# Reshaping a nanobody against a Streptomyces DUF397 protein

We start with a nanobody that lays two loops, CDR2 and CDR3, along strands of its target, a DUF397 domain-containing protein from Streptomyces. Every structure and binding effect here, however plausible, is computed rather than measured.

The target: MHTFHWQMSSYCGEGESCVHVAATARAIHITESADPSGAILTTTPGAFSTLVQALKGEREVTVGRPTGIEVVLGEDNTVRIRAAATPGTAVTTDRPRWDTFVRGVRAGEFDHFLART

The starting binder: QVQLQESGGGLVQAGGSLRLSCAASGRTSSIYSMGWYRQAPGKEREFVATIYSSGYKVYADSVKGRFTISRDNAKNTVYLQMNSLKPEDTAVYYCAAHPRRELVIIAVSPSTVDYWGQGTQVTVSS

Here is the predicted structure of the unmutated complex.
């Protein structure tokens, strides 16, 4: 993992690989610790805010240009997290780890990243 | 196996309104979300709005507050109510659909679209 200050959900089991989120001055970074590609999605606080609102059940959200975050749920239980402008590059995880992340989002565990707007 | 048919385009003066419709037919039980994209001459096709079967909605920031997407699940039809139209909204508007098997939570990229309509022209004069 890079030297960012990574945070994962408290619902993540000890020793399990999980979705991680970090912030730097102008960006939000997302990775999954078991992803063999080691991919890191770098995005904006605004795009991350839109994703958080969607996962919390906000009935409508907005996306700016150039990109929002897309999450593709595959039939094989894969989950790919990517920027809409570059769909060929994705953070890859699975449904259980994704669901754990969503549970953390809904519990407000990642809300402090939104205050950077 | 899914066909999309748009209607409701036309010529309107700036500040006016139009309502677009898109009816889906065929294997509509496989559709997870439906939406609208637009393409102005010489520009790339851009996202406008998407609505999921649950009623969850996503808008481009350029249309938020002016456009409203809605869905009649019984008719497999989506609508785009376009208010406060500007000349910059002039484009061909395309209906789009995603299949249920590849669920995309925020469907923005045109490359995620499996089914396109033929398009309907919207022209906004000043």
């Amino acid at each position: 993992m890079h030297t960012f200050h990574w945070q994962m959900s408290s619902y993540c089991g000890e020793g399990e690989s999980c979705v991680h989120v970090a912030a730097t001055a102008r960006a939000i970074h997302i990775t999954e610790s078991a992803d063999p590609s080691g991919a890191i999605l770098t995005t904006t606080p605004g795009a991350f805010s839109t994703l958080v609102q969607a996962l919390k059940g906000e009935r409508e959200v907005t996306v700016g240009r150039p990109t929002g975050i897309e999450v593709v749920l595959g039939e094989d239980n894969t989950v790919r997290i990517r920027a809409a402008a570059t769909p060929g590059t994705a953070v890859t995880t699975d449904r259980p780890r994704w669901d754990t992340f969503v549970r953390g989002v809904r519990a407000g565990e990642f809300d402090h990243f939104l205050a950077r707007t | 196996q899914v066909q999309l048919q748009e209607s409701g385009g036309g010529l309107v003066q700036a500040g006016g309104s139009l309502r677009l419709s898109c009816a889906a037919s065929g294997r509509t039980s496989s559709i997870y979300s439906m939406g609208w994209y637009r393409q102005a001459p010489g520009k790339e096709r851009e996202f406008v709005a998407t609505i999921y079967s649950s009623g969850y909605k996503v808008y481009a920031d350029s249309v938020k507050g002016r456009f409203t997407i809605s869905r009649d699940n019984a008719k497999n039809t989506v609508y785009l109510q376009m208010n406060s139209l500007k000349p910059e909204d002039t484009a061909v508007y395309y209906c789009a659909a995603h299949p249920r098997r590849e669920l995309v939570i925020i469907a923005v990229s045109p490359s995620t679209v499996d089914y396109w309509g033929q398009g309907t022209q919207v022209t906004v004069s000043s």

We number each chain sequentially, without an antibody scheme. In CDR2, binder Lys57 and Tyr59 pair backbone to backbone with target Arg59, Val61 and Val63. In CDR3, binder Leu103 and Ile105 do likewise with target Leu73 and Val71, while binder Ile106 rests against a helix.

## 1. A107F/V108T

If the binder undergoes A107F/V108T, its complex is predicted to form less readily. Binder Ala107 originally grazes target Glu70, and binder Val108 lies against target Val63 and Ala84. This candidate has no reliable placement, so we cannot trace the loss to either swap.

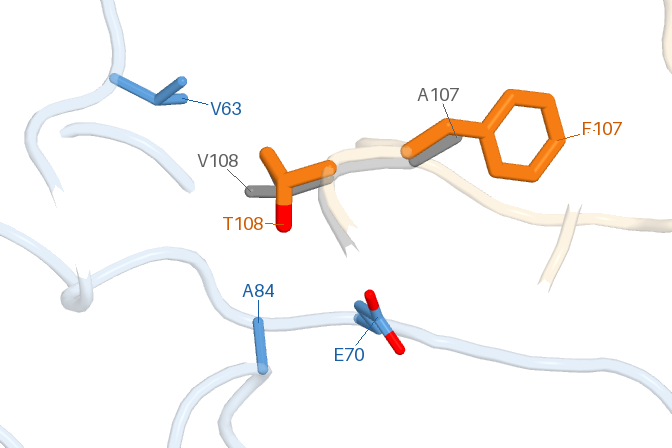
A107F/V108T beside target Val63, Glu70 and Ala84, with old side chains gray, new ones orange and target residues blue. Only one of the repeated predictions is pictured each time, with dashes for its possible hydrogen bonds; the text follows the consensus of the predictions, so the two can differ.

## 2. L103R/V108T

Carrying L103R/V108T, the binder forms a stronger predicted interaction than the starting design. Binder Thr108 keeps valine's branched shape and its contact with target Val63, and adds a hydrogen bond to target Glu70. Binder Arg103 preserves the backbone pairing, although it brings positive charge near target Arg95. The new bond may help, but the swaps arrive together, and we carry both forward.

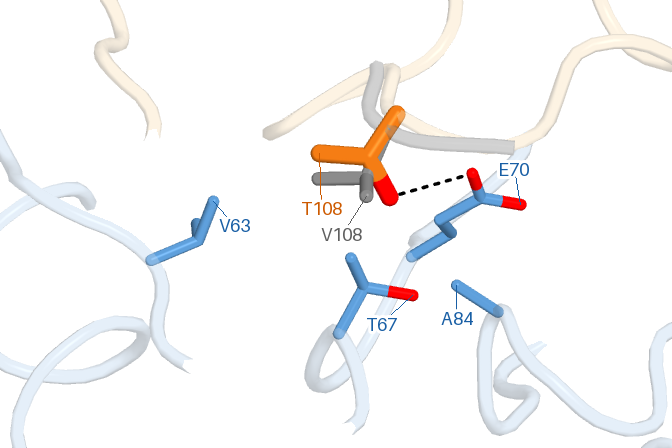
V108T with target Val63, Thr67, Glu70 and Ala84.

## 3. Y56F/R103E/I106L

The Y56F/R103E/I106L candidate is predicted to engage the target more strongly than the best design so far. Binder Phe56 covers the same patch as tyrosine, target Ala54 and Glu58 through Val61. Binder Leu106 keeps the helix contacts with target Thr50, Leu51 and Ala54. Binder Glu103 removes the like charge near target Arg95, one possible source of the gain. All three stay.

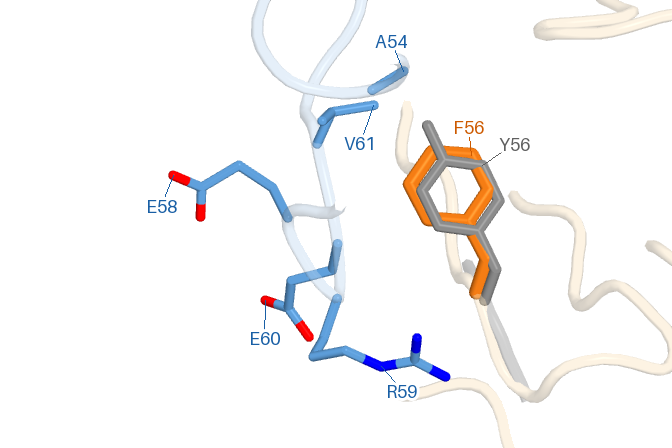
Y56F with target Ala54 and Glu58 through Val61.

## 4. R101K/T112G

The modelled interaction of R101K/T112G roughly keeps the strength of the best design so far. Binder Lys101 meets target Glu75 as arginine does, and binder Gly112 gives up only glancing contacts with target Glu70 and Arg82. We set this candidate aside.

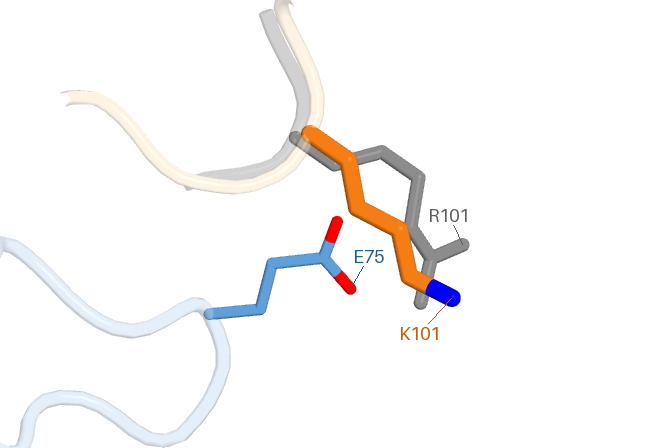
R101K with target Glu75.

## 5. F56I/K57T/R101L

On this prediction, F56I/K57T/R101L would make binding far weaker. Of the whole patch under the aromatic ring, binder Ile56 reaches only target Arg59. Binder Thr57 keeps its backbone bonds but leaves target Glu60, and binder Leu101 scarcely reaches target Glu75. Thinner packing at all three sites is a likely explanation.

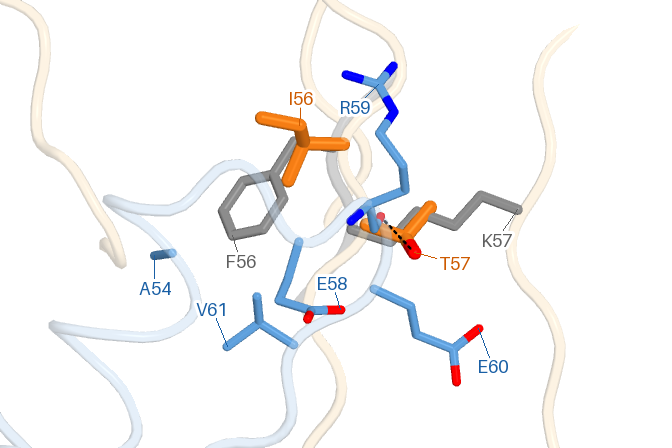
F56I/K57T with target Ala54 and Glu58 through Val61.

## 6. A107F

With A107F in place, predicted binding is weaker than for the best design so far. The new ring lies against target Glu70, which alanine only brushes, but binder Arg101 loses target Glu75. This swap stands alone, so we can infer that a bulky, greasy ring fits poorly beside this acidic residue.

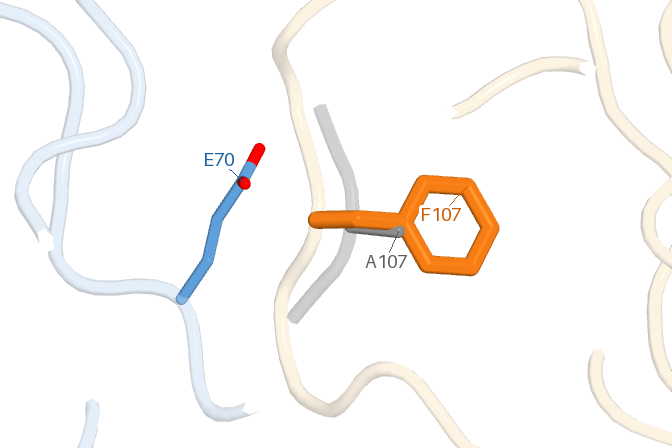
A107F with target Glu70.

## 7. K57Y/Y59A/A107I

If the binder takes on K57Y/Y59A/A107I, we expect its complex to form far less readily. Beforehand, binder Lys57 and Tyr59 both lean on target Glu60 from the paired strand, and binder Ala107 sits by target Glu70. No dependable arrangement emerges afterwards, so the cause stays open.

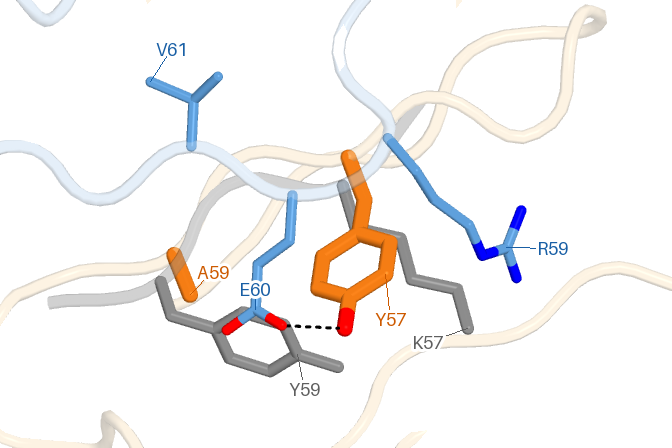
K57Y/Y59A with target Arg59, Glu60 and Val61.

## 8. S53R

Carrying S53R, the binder forms a predicted interaction that about matches the best design so far. Neither serine nor arginine holds a lasting target contact here. Binder Ile105 picks up target Trp98 without evident benefit, and we keep the serine.

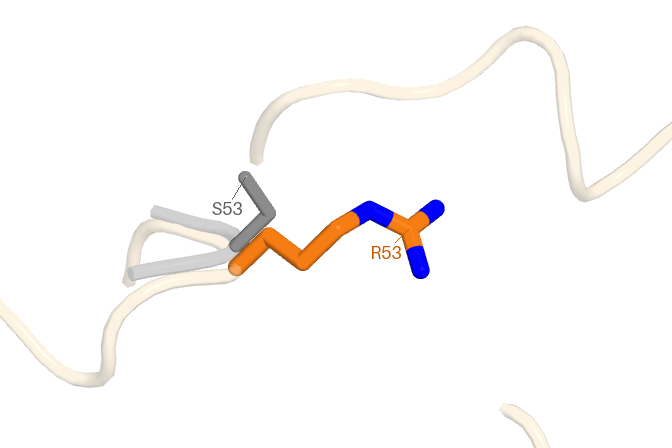
S53R, with no target residue close enough to draw.

## 9. A107Y/T108R

The A107Y/T108R candidate is predicted to engage the target far less strongly. Binder Tyr107 reaches target Ala84, but binder Arg108 loses threonine's packing against target Val63 and its backbone bond to target Glu70. Nearby, binder Val104 leaves target Glu70 and Val72, and binder Glu102 loses a salt bridge to target Arg80. Two large neighbours may unseat this stretch of loop.

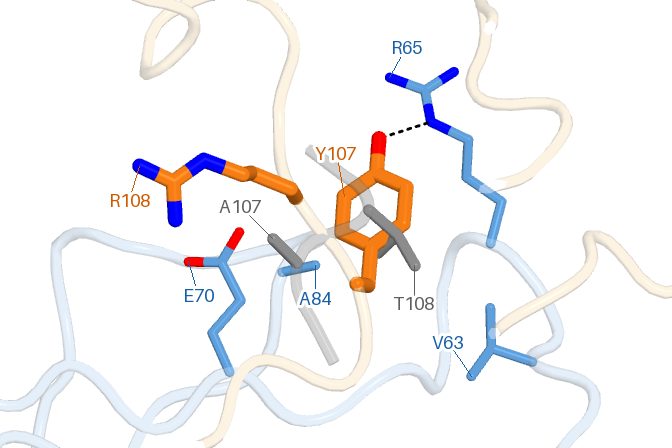
A107Y/T108R with target Val63, Arg65, Glu70 and Ala84.

## 10. Y52D/R101K

The computed interaction of Y52D/R101K gains strength over the best design so far. The contacts do not tell us why. Binder position 52 has no stable target contact before or after, binder Lys101 still meets target Glu75, and the salt bridge from binder Glu102 to target Arg80 disappears. We keep both swaps without crediting either alone.

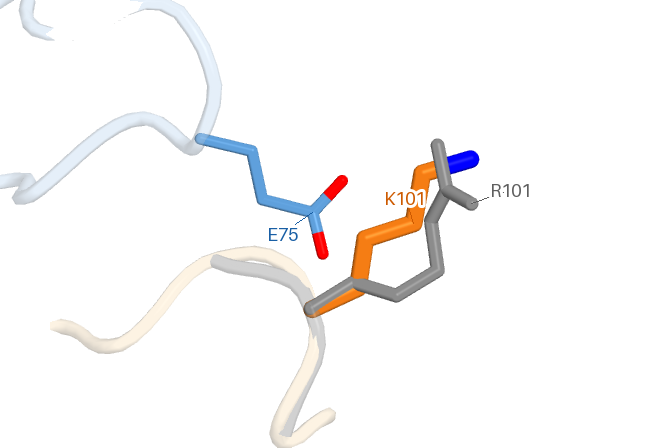
R101K beside target Glu75.

## 11. L106G/T108V/T112S

On this prediction, L106G/T108V/T112S would make binding much weaker. The candidate finds no trustworthy position on the target, so we have only chemistry to go on. Glycine at binder position 106 removes the side chain resting on the target helix and may loosen the loop, though the other swaps could contribute.

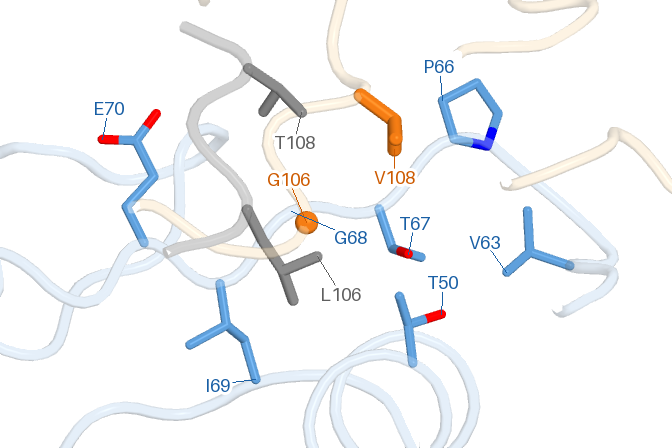
L106G/T108V with target residues including Thr50, Val63, Thr67 and Glu70.

## 12. F56L/K101R/T108V

With F56L/K101R/T108V in place, modelled binding is weaker than for the best design so far. Binder Leu56 retains only target Arg59 and Val61 from the ring's patch. Binder Arg101 still meets target Glu75, and binder Val108 still meets target Val63. Elsewhere, binder Ser109 loses a hydrogen bond to target Glu70, and binder Lys64 its salt bridge to target Glu60.

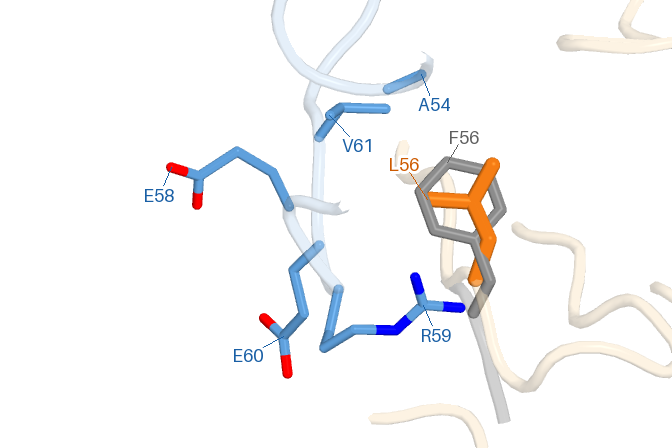
F56L with target Ala54 and Glu58 through Val61.

## 13. F56L/T108V

If the binder undergoes just F56L/T108V, its complex is again predicted to form less readily, so the loss does not require K101R. Binder Leu56 has the same reduced footprint, and binder Ser109 again loses a bond to target Glu70. A flat ring probably covers its patch better than leucine, but we cannot separate that from T108V.

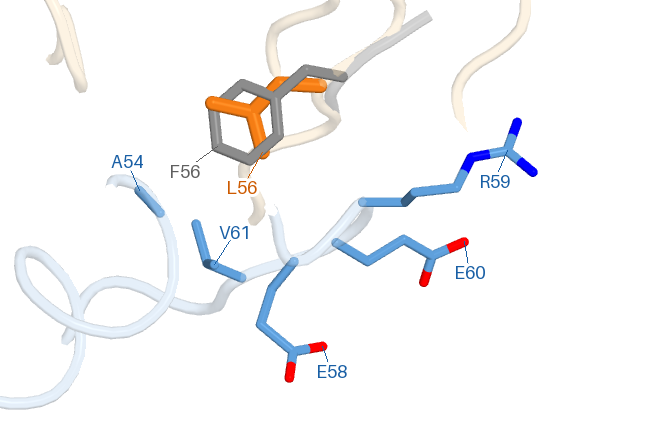
F56L beside target Ala54 and Glu58 through Val61.

## 14. F56K/V58Q/K101R

Carrying F56K/V58Q/K101R, the binder forms a weaker predicted interaction than the best design so far. Binder Lys56 touches only target Arg59, putting two positive charges together. Binder Gln58 keeps valine's contacts with target Val61 and Val63, but offers these greasy residues a polar group. A new salt bridge from binder Arg101 to target Glu75 apparently cannot compensate.

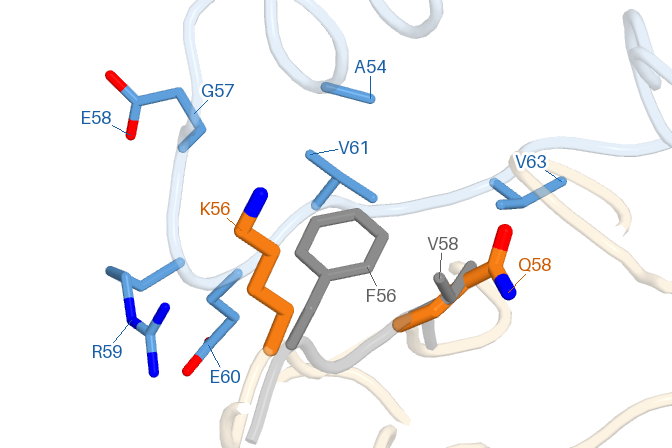
F56K/V58Q with target residues including Ala54, Arg59, Val61 and Val63.

## 15. V58A/Y59R/S111M

The V58A/Y59R/S111M candidate is expected to engage the target less strongly. Binder Arg59 keeps the strand pairing and gains a salt bridge to target Glu60, while binder Lys64 loses its own. Binder Met111 settles against target Pro87. But binder Ala58 hardly reaches target Val61 and Val63, and that lost hydrophobic packing may outweigh the additions.

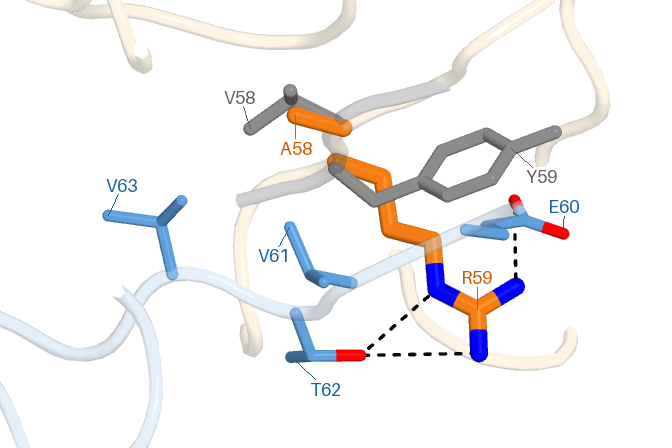
V58A/Y59R with target Glu60, Val61, Thr62 and Val63.

## 16. T112R

The modelled interaction of T112R loses strength against the best design so far. Where threonine only skims the surface, binder Arg112 forms a salt bridge with target Glu70 but also approaches positive target Arg82. Binder Thr108 loses its backbone bond to target Glu70, and binder Phe56 and Leu106 each shed a contact. The bridge seems to cost more than it brings.

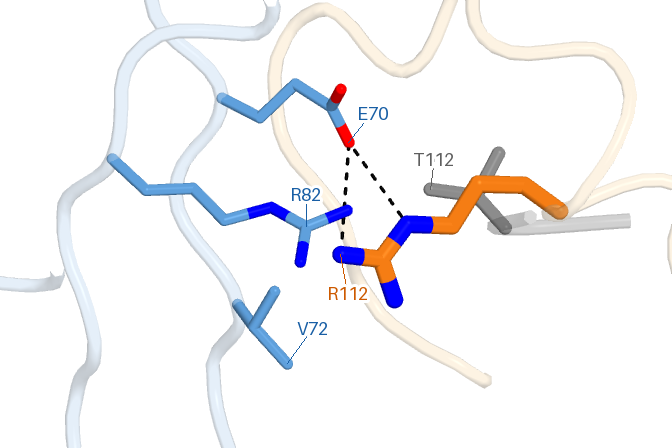
T112R with target Glu70, Val72 and Arg82.

## 17. E103I

On this prediction, E103I would make binding stronger. Binder Ile103 keeps the backbone bond to target Leu73 yet loses glutamate's packing there, so the contacts do not explain the gain. Perhaps isoleucine's preference for extended strands steadies the pairing. We carry the swap forward.

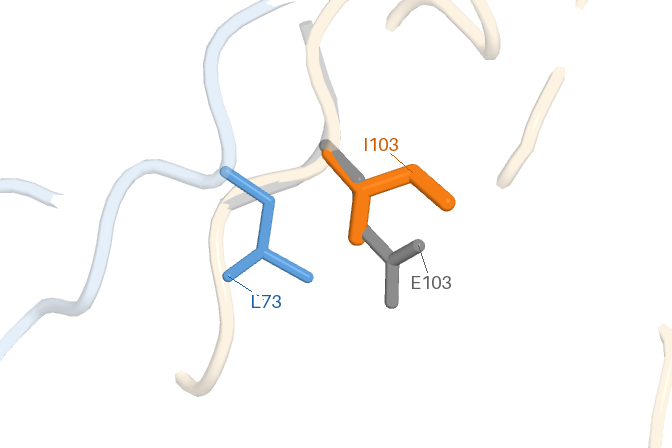
E103I with target Leu73.

## 18. S54W/A107W

With S54W/A107W in place, predicted binding is far weaker than for the best design so far. Binder Trp54 keeps a backbone bond to target Arg59 but loses serine's additional hydrogen bond. Binder Trp107 merely grazes target Glu70, to which binder Ser109 loses a bond. Bulk appears to displace useful polar contacts, though either swap could be responsible.

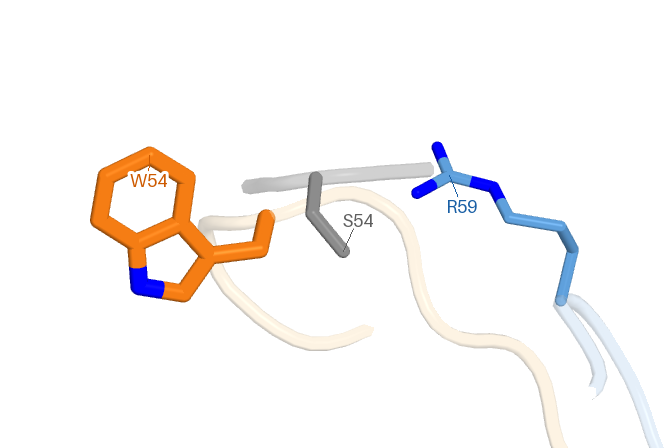
S54W with target Arg59.

## What this target wants

The best design overall is candidate 17, predicted to bind far better than the start. It carries Y52D/Y56F/R101K/L103I/I106L/V108T, and its interface is modelled with confidence.

Its sequence: QVQLQESGGGLVQAGGSLRLSCAASGRTSSIYSMGWYRQAPGKEREFVATIDSSGFKVYADSVKGRFTISRDNAKNTVYLQMNSLKPEDTAVYYCAAHPRKEIVILATSPSTVDYWGQGTQVTVSS

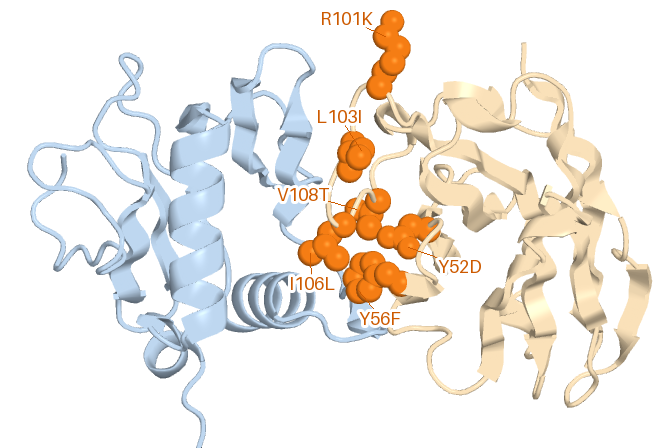
The final complex, target pale blue and binder pale orange, with side chains that differ from the start as orange spheres.

The predictions favor preserving two runs of backbone pairing: binder positions 57, 59 and 61 along target Arg59 to Val63, and binder positions 103 and 105 along target Leu73 and Val71.

Around that frame, they favor an aromatic ring at binder position 56, valine at 58, and a hydrophobic side chain such as leucine at 106 against the helix. Small polar residues suit binder position 54, beside target Arg59, and binder positions 108 and 109, beside target Glu70. These preferences come from contacts and combined swaps, and binder Asp52 and Lys101 are supported only as a pair. Isoleucine over glutamate at binder position 103 is the one isolated gain.

The predictions also favor keeping binder Ala107 small, since every candidate enlarging it fares worse. They argue against arginine at binder position 112, and against trading existing packing and backbone bonds for a new salt bridge.